Target, rare lipoprotein A: MLKYKSIIILCALLVINANVQAKQIIHKLHGTASWYSYQKGNRSHKTASGEIFSPHKLTAAHKTLPFGTKVLVTNLDNRQSVLVTITDRGPFIKGRVVDLSKAAALKIGIKGIQKVSMQIVS

Starting antibody Fv: VH: QVKLVQSGAEVKKPGASVKVSCKASGYTFTDYYTAWVRQAPGQGLEWIGEIYAKRGKTNYAQKFQGRATMTADTSTSTVYMELSSLRSEDTAVYYCARMNIPRLYYAVWGQGTTVTVSS VL: DIQMTQSPSSLSASVGDRVTITCQASQDVNYVLNWYQQKPGKAPKLLIYYIKKLQSGVPSRFSGSGSGTDYTFTISSLQPEDIATYYCQQSSNLTITFGGGTKVEIK

Predicted starting complex, target first:
Amino acid sequence: MLKYKSIIILCALLVINANVQAKQIIHKLHGTASWYSYQKGNRSHKTASGEIFSPHKLTAAHKTLPFGTKVLVTNLDNRQSVLVTITDRGPFIKGRVVDLSKAAALKIGIKGIQKVSMQIVS
Amino acid sequence: QVKLVQSGAEVKKPGASVKVSCKASGYTFTDYYTAWVRQAPGQGLEWIGEIYAKRGKTNYAQKFQGRATMTADTSTSTVYMELSSLRSEDTAVYYCARMNIPRLYYAVWGQGTTVTVSS
Amino acid sequence: DIQMTQSPSSLSASVGDRVTITCQASQDVNYVLNWYQQKPGKAPKLLIYYIKKLQSGVPSRFSGSGSGTDYTFTISSLQPEDIATYYCQQSSNLTITFGGGTKVEIK
């Protein structure tokens, strides 16, 4: 977690277009997505951004994108899309590029692990 | 080079059906949705529906449910659109177009097929 | 189905004028809002996707903006070759819809 925050900050500071370059690279990524739930014993869960996780908000976790990044996630099977805000880190599973909140996953018909495309939009 | 080539013009009587073809080349046909969009004389663009060739999955605009039928022949990379129970208001230019995935726009269009419905 | 209300339906302007076309969606289109140009007898040509991103080869005098349900297409300095009809289009759900079109003419 701390390593990824440091890398993102350095990327933003080292190159005038570092943030733009990261957005260009990331918006063409393909991989798999899932949605995540947290254990029921804890009614509040802070994300890596410090926000309280809500399964009803359109949010997602990503390994390296700056918190607050808006990303269009497209389900490659049905071509439905949802705009999410990056608020958390992960997933740290090979091939998995994004974990969606429940609301985001439902909006594009994700029923488990699904192939998606991600594109930075703002 | 990516292109879509459509069948030739059709003249039909009210009550008949028309079947228009759209042959794809220069890309992996089964990875893309292909849509049909029509334009009556002097009017705007009207989306009819689409087909995903890999799975044969179709989505139709509500107005065309039950009248439009789309099929794909993956061996020839060809999409067909059949419109039944034709009326004079179905007179239009019919375009096929490829949906870009993941950007969700139409950048590749066929040349259009004129369908004229006259009594 | 999402309704796309485009205005004006037609306009006439001089070469060099700034032209503005609006498009209102019946609901949020989830950033997937595109603009097309169509010249008589031709298929539509994609100009702008994702509200404001120019397709390759499109002159910089074309631009888009907006959010939520309200979108704007602008030609900063109208040229003779820009005589065409312009359409907004959304791809945010399973059914695709176009605006009614705006015919742009030179005075």

The site comprised a set of target strands, carrying Leu72, Arg79, Ser117, Gln119 and Val121, and a loop from Leu76 to Asn78. Binder residues take the prefix H: (heavy chain) or L: (light chain), target residues have none, and numbering is sequential along each chain. At the start, Arg79 formed a salt bridge with H:Glu50, lay against H:Tyr33, H:Met99, H:Ile101 and L:Ile96, and hydrogen-bonded to the CDR-L3 backbone. CDR-L1 and CDR-L2 covered Leu72, Gln119 and Val121. All structures, gains, losses and neutral results here were computed, not measured.

The first variant combined L:Tyr50Phe with L:Asn93Gly. The CDR-L2 tyrosine had touched Leu72 and hydrogen-bonded to Gln119, while the CDR-L3 asparagine had bonded to Arg79 through its backbone. Predicted binding was stronger, and this became the current lead. L:Phe50 lay against Leu72, Gln119 and now Val121, and L:Gly93 kept the backbone bond. A plain aromatic ring may suit this largely nonpolar patch, though either mutation could have supplied the gain.

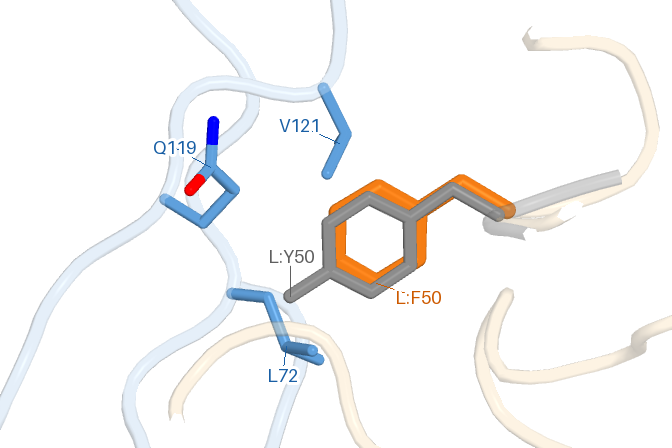
L:Tyr50Phe beside Leu72, Gln119 and Val121, with the old side chain gray, the new one orange and target residues blue. In every panel, a dashed line is a polar contact in that particular model; only those that persist from model to model count as bonds in the text.

H:Pro102Asp replaced a CDR-H3 proline that rested on Gln119 in the current lead. The variant was predicted to bind more tightly and was carried forward. The aspartate hydrogen-bonded to His30 and Ser117, probably supplying polar partners that proline could not. Elsewhere, H:Ile101 gained contact with Thr74 and Arg79, and L:Lys53 bonded to the Ile120 backbone.

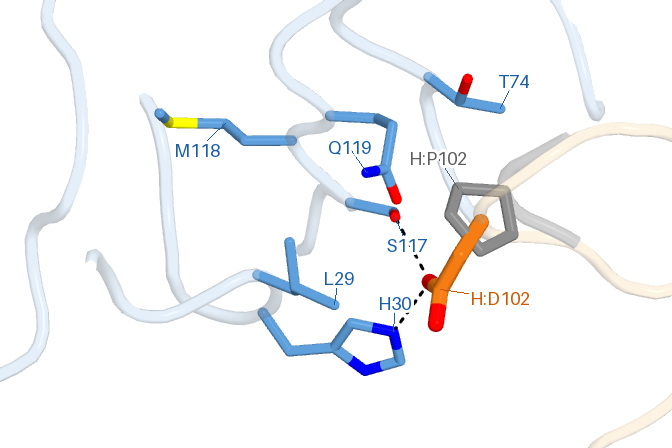
H:Pro102Asp with target His30, Ser117 and Gln119.

L:Phe50Tyr returned the hydroxyl to the ring covering Leu72, Gln119 and Val121. Predicted binding was far weaker, so phenylalanine stayed. The complex could not be modelled reliably, leaving no new contacts to inspect. The hydroxyl may have been costly to bury in this version of the interface, although the starting design had accommodated it.

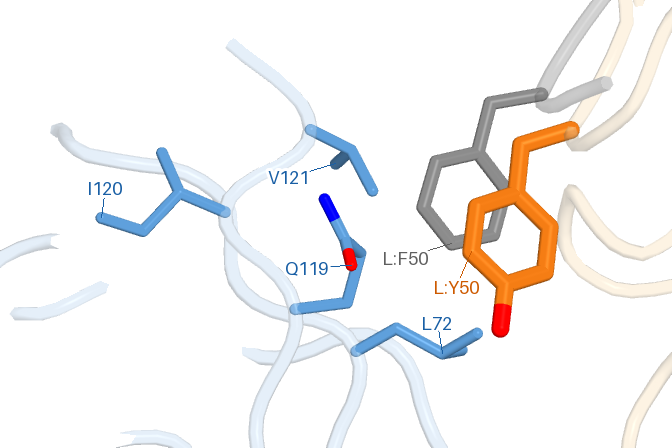
L:Phe50Tyr near target Leu72, Gln119 and Val121.

Two CDR-H3 mutations came together in H:Asp102Val and H:Leu104Thr. The aspartate had bonded to His30 and Ser117, and the leucine had leaned on Arg79. This pair ranked far lower and was dropped. No dependable binding arrangement emerged. Valine cannot make side-chain hydrogen bonds and threonine offers less nonpolar surface than leucine, so either could have been responsible.

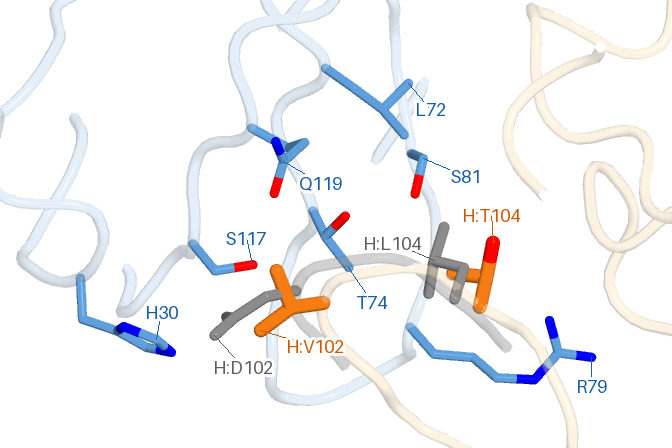
H:Asp102Val and H:Leu104Thr with target His30, Arg79 and Ser117.

H:Ile101Ser and L:Ile96Asp changed isoleucines flanking Arg79, of which the heavy-chain one also touched Thr74 and Leu76. Together they were predicted to destabilize the complex greatly, and neither was kept. The binder's placement became uncertain. An aspartate near arginine might look attractive, but losing the nonpolar walls around Arg79 plausibly cost more than an added charge could repay.

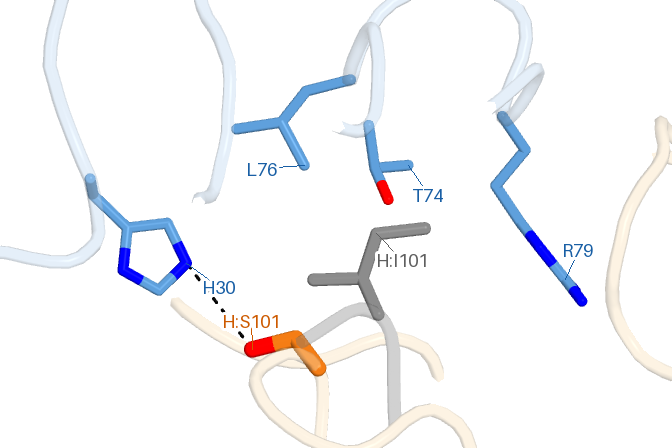
H:Ile101Ser beside target Thr74, Leu76 and Arg79.

The next variant carried H:Ile101Val, H:Asp102Lys, L:Leu94Lys and L:Thr95Asp. The isoleucine had touched Thr74, Leu76 and Arg79, and the aspartate had bonded to His30 and Ser117. L:Leu94 had a backbone bond to Arg79, which L:Thr95 only grazed. The variant was predicted to bind much more weakly and was set aside. H:Val101 reached only Leu76, and H:Lys102 held His30 but not Ser117. L:Lys94 preserved the backbone bond, L:Asp95 made no lasting contact, and H:Tyr33 lost backbone bonds along the target loop. Thinner CDR-H3 contact probably contributed, though no mutation was isolated.

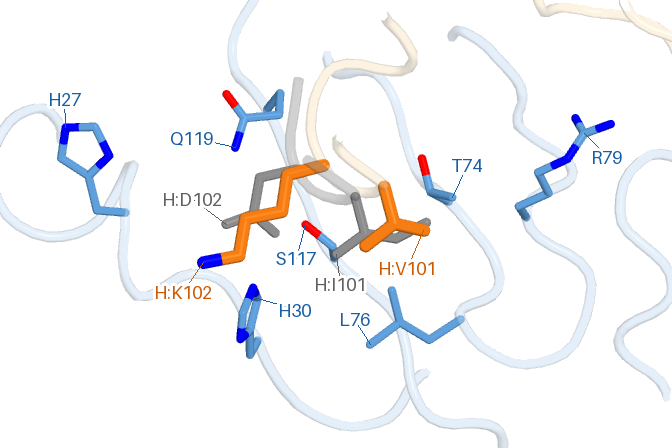
H:Asp102Lys and H:Ile101Val with target His30, Leu76, Arg79 and Ser117.

In CDR-H2, H:Lys57Arg exchanged a lysine that lay against Asn78. The mutation was predicted to be neutral, and the current lead stood. Arginine kept that contact and added a hydrogen bond to the Asp77 backbone, while H:Lys54 no longer sat near the like-charged Lys115. These apparent gains did not explain the flat result.

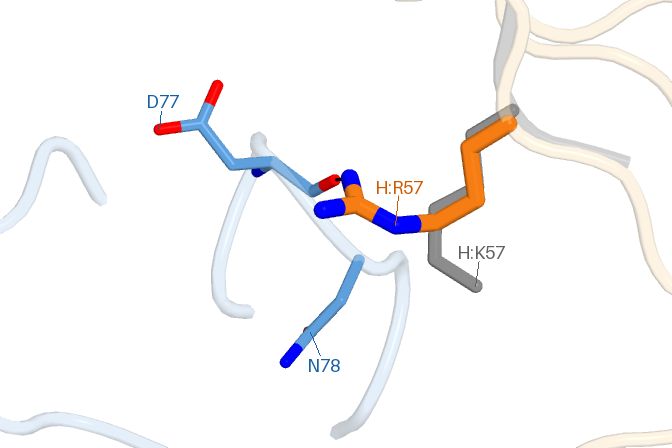
H:Lys57Arg next to target Asp77 and Asn78.

H:Leu104Ser was then tried with L:Lys53Leu, L:Ser92Tyr and L:Gly93Glu. Beforehand, H:Leu104 and the L:Gly93 backbone had engaged Arg79, L:Lys53 had bonded to the Ile120 backbone, and L:Ser92 had no regular partner. The set was predicted to be strongly deleterious and was discarded. It gave no trustworthy model of the complex. Lost packing on Arg79 and crowding from larger CDR-L3 side chains were both possible causes.

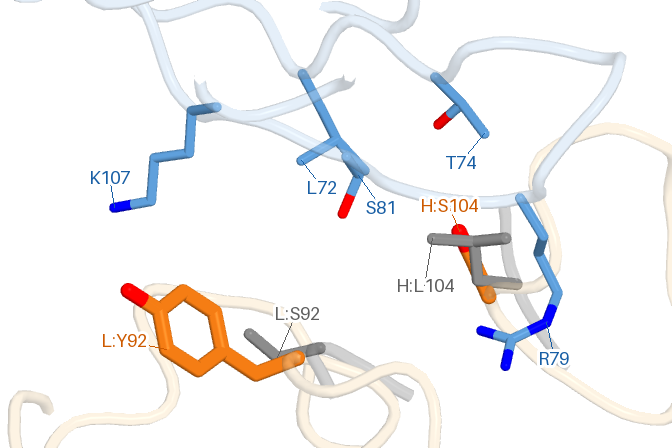
L:Ser92Tyr and H:Leu104Ser laid onto the earlier design's pose, with target Leu72, Thr74, Arg79 and Ser81.

L:Lys53Arg altered the CDR-L2 lysine that bonded to the Ile120 backbone. Predicted binding was about the same, and lysine was retained. Arginine bonded to the backbones of both Ile120 and Val121 and rested against Val121. Such bonds may bring little net benefit where water can satisfy the same groups.

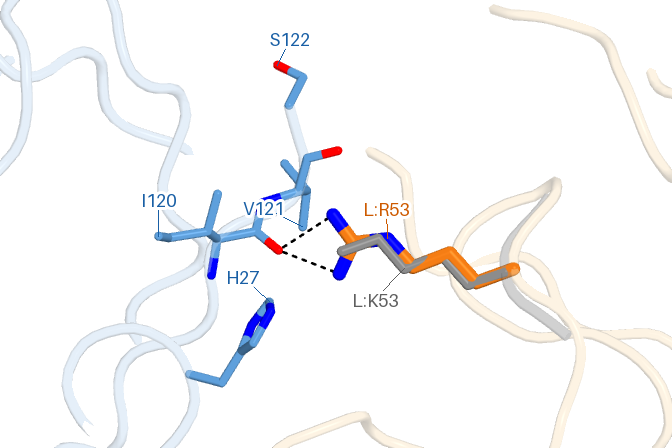
L:Lys53Arg with target His27, Ile120, Val121 and Ser122.

H:Lys57Arg and L:Lys53Arg were next combined, replacing the lysines at Asn78 and Ile120 respectively. The pair ranked about level with the current lead and was not adopted. Each arginine repeated the extra backbone bond it had made alone, again suggesting that these additions were worth little.

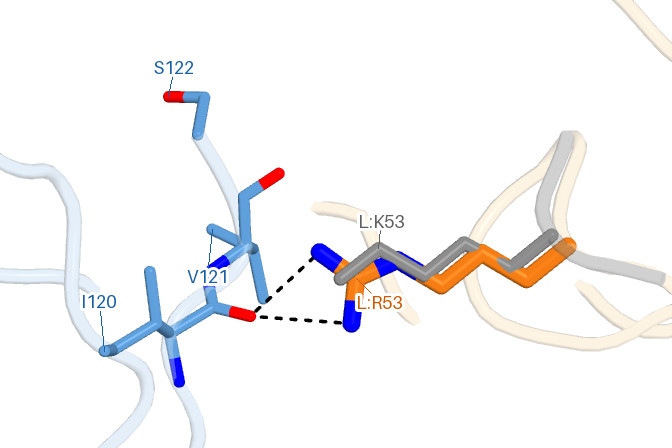
L:Lys53Arg beside target Ile120, Val121 and Ser122.

A heavy-chain variant brought together H:Tyr33Phe, H:Tyr52Ser, H:Lys57Arg and H:Tyr105His. In CDR-H1, H:Tyr33 had touched Arg79 and bonded to the backbone from Leu76 to Arg79. H:Tyr52 had brushed Leu76 and Asp77, H:Lys57 had met Asn78, and H:Tyr105 had no consistent contact. The combination was predicted to stabilize the complex and became the current lead. H:Phe33 lay against Asp77, Asn78 and Arg79, H:Arg57 stayed on Asn78, and neither H:Ser52 nor H:His105 engaged the target steadily. The H:Lys54 approach to Lys115 also disappeared. Ring packing may have made up for the lost hydrogen bonds, but the gain could not be assigned to one mutation, and H:Lys57Arg alone had been neutral.

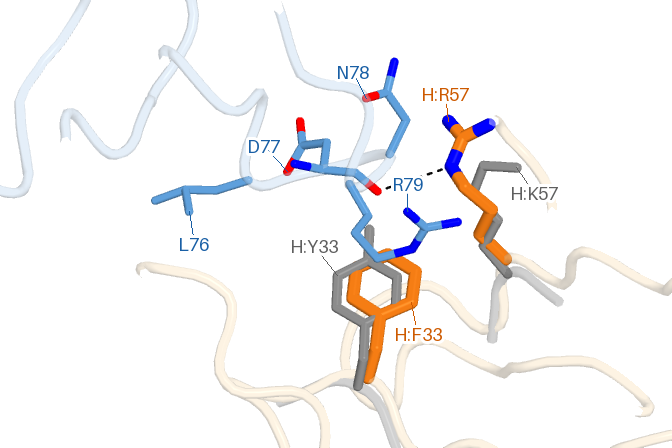
H:Tyr33Phe and H:Lys57Arg along target Leu76 to Arg79.

L:Val32Ile and L:Gly93Phe changed a CDR-L1 contact with Leu72 and a backbone partner of Arg79. Predicted binding was weaker, and the current lead remained. Isoleucine still touched Leu72, but L:Phe93 lost the hydrogen bond and scarcely reached Arg79. H:Phe33 also left Asp77, while H:Asp102 picked up Gln119. The bulky ring may have shifted the CDR-L3 backbone, though the pair was not separated.

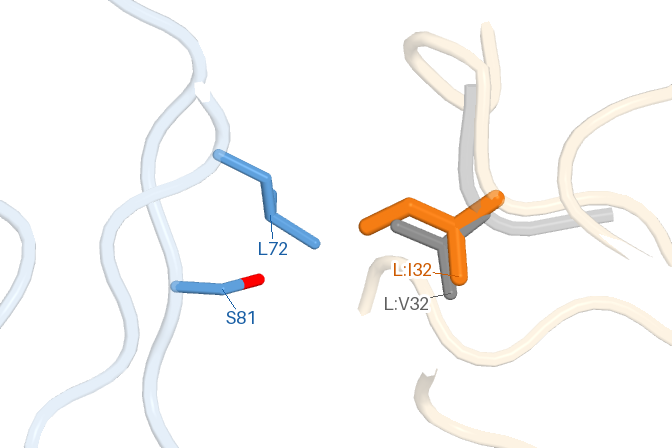
L:Val32Ile with target Leu72 and Ser81.

H:Ile101Gln put an amide where isoleucine had contacted Thr74, Leu76 and Arg79. This variant ranked lower and was not kept. Glutamine bonded to the Leu76 backbone and still touched Arg79, and H:Arg57 gained a salt bridge with Asp77. However, packing on Thr74 and Leu76 was lost, as were the contacts of H:Phe33 with Asp77 and H:Leu104 with Arg79. Nonpolar fit seemed to matter more here than new polar bonds.

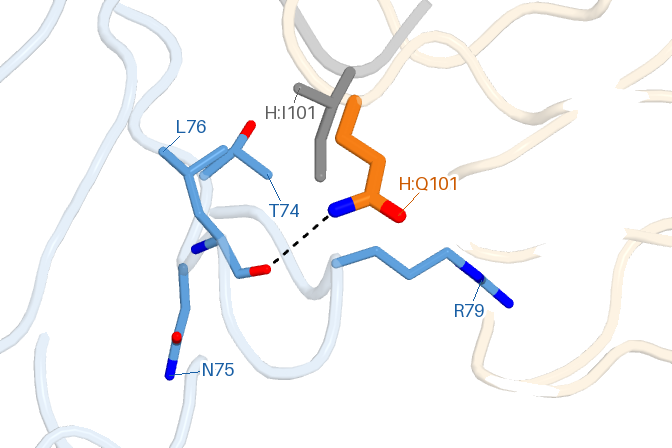
H:Ile101Gln among target Thr74, Asn75, Leu76 and Arg79.

H:Arg55Ser shortened a CDR-H2 side chain that formed a salt bridge with Asp77. The predicted effect was neutral, and arginine stayed. Serine had no persistent target contact, which suggested that the bridge contributed little, perhaps because its attraction barely repaid the cost of shedding water.

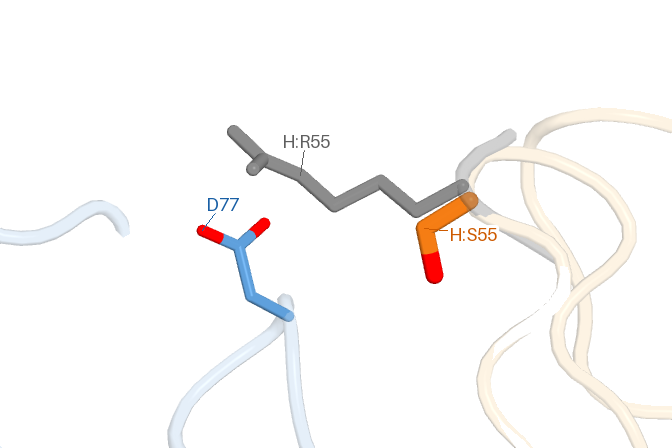
H:Arg55Ser near target Asp77.

Another variant joined H:Leu104Phe, L:Tyr31Lys, L:Ser91Asp and L:Leu94Arg. H:Leu104 had touched Arg79, and L:Tyr31 had covered Leu83, Val121 and Ser122. L:Ser91 had skimmed Arg79 and Ser81, while L:Leu94 had contacted Gln80 and bonded to Arg79 through its backbone. The variant ranked far lower and was rejected. Its bound position could not be predicted with confidence. Replacing hydrophobic contacts with charges, or crowding Arg79, might have been the cause.

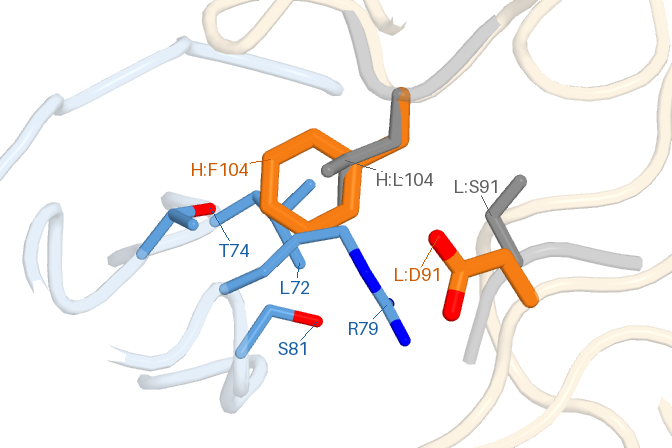
H:Leu104Phe and L:Ser91Asp laid onto the earlier design's pose, with target Leu72, Thr74, Arg79 and Ser81.

H:Phe33Trp, H:Ile101Leu, L:Val32Leu and L:Phe50Tyr followed. The old heavy-chain residues had together covered Thr74 and Leu76 through Arg79, and the light-chain pair Leu72, Gln119 and Val121. Predicted binding hardly changed, so the current lead was retained. H:Trp33 held Asn78 and Arg79, H:Leu101 held Leu76 and Arg79, L:Leu32 stayed on Leu72, and L:Tyr50 touched Leu72 and Val121. Preserving aromatic and aliphatic character probably kept enough packing. Since L:Phe50Tyr alone had ranked far lower in an earlier design, its cost appeared to depend on the surrounding residues.

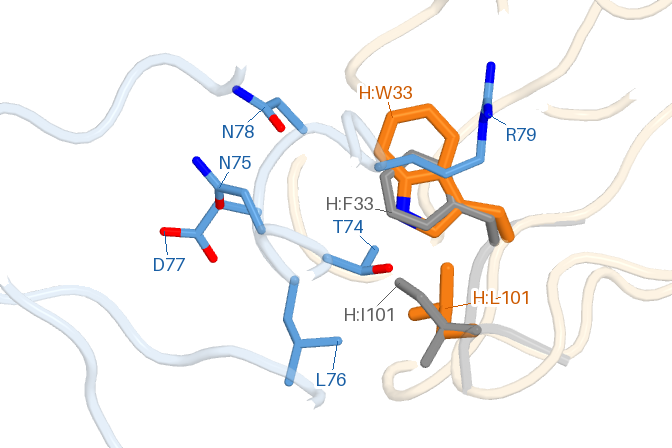
H:Phe33Trp and H:Ile101Leu beside target Thr74 to Arg79.

H:Phe33Tyr, H:Arg57Lys and L:Phe50Tyr restored starting residues, alongside L:Gly93Ser. H:Phe33 had lain along Asp77 to Arg79, H:Arg57 on Asn78, and L:Phe50 on Leu72, Gln119 and Val121, while L:Gly93 had bonded to Arg79. This variant was predicted to bind far more weakly and was dropped. H:Tyr33 missed Asp77, H:Lys57 lost steady contact, L:Tyr50 missed Val121, and L:Ser93 lacked the backbone bond. H:Asp102 also released Ser117, and H:Leu104 left Arg79. Small losses across the interface probably added up.

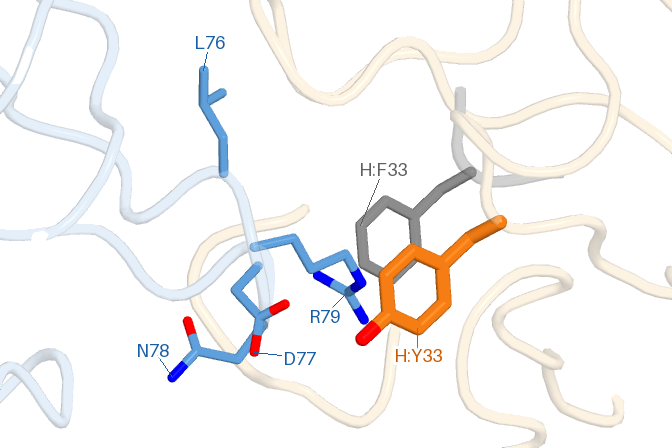
H:Phe33Tyr with target Leu76, Asp77, Asn78 and Arg79.

The best design overall ranked far higher than the start and had a confidently predicted interface. It carried H:Tyr33Phe, H:Tyr52Ser, H:Lys57Arg, H:Pro102Asp, H:Tyr105His, L:Tyr50Phe and L:Asn93Gly.

Final design: VH: QVKLVQSGAEVKKPGASVKVSCKASGYTFTDYFTAWVRQAPGQGLEWIGEISAKRGRTNYAQKFQGRATMTADTSTSTVYMELSSLRSEDTAVYYCARMNIDRLHYAVWGQGTTVTVSS VL: DIQMTQSPSSLSASVGDRVTITCQASQDVNYVLNWYQQKPGKAPKLLIYFIKKLQSGVPSRFSGSGSGTDYTFTISSLQPEDIATYYCQQSSGLTITFGGGTKVEIK

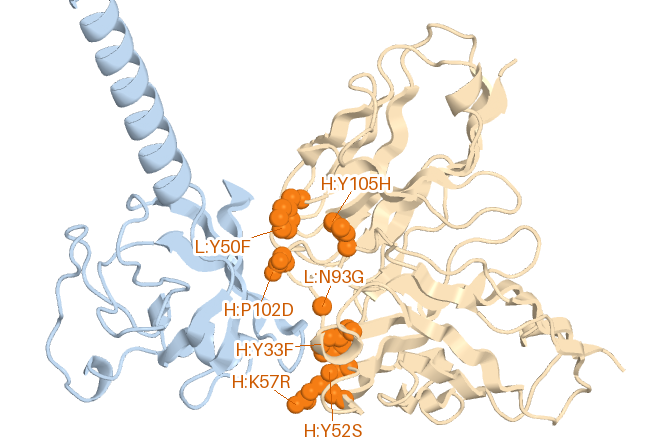
The final complex, with the target pale blue, the binder pale orange and side chains that differ from the start as orange spheres.

The predictions favored a binder that enclosed Arg79, with a salt bridge from H:Glu50, backbone bonds from L:Gly93 and L:Leu94, and nonpolar walls from H:Phe33, H:Met99, H:Ile101, H:Leu104 and L:Ile96. Single mutations supported a large aliphatic side chain at H:101 and an aspartate at H:102, facing His30 and Ser117. The patch around Leu72 and Val121 was best served by aromatic and aliphatic residues at L:31, L:32 and L:50, with phenylalanine safer than tyrosine at L:50. Glycine was the safest choice at L:93.

Extra arginine bonds from H:57 or L:53, and the H:Arg55 salt bridge, made little predicted difference on their own. The changes to avoid, judged mostly from combined mutations, were small or polar replacements in the walls around Arg79, loss of H:Asp102, and new charges at hydrophobic contacts.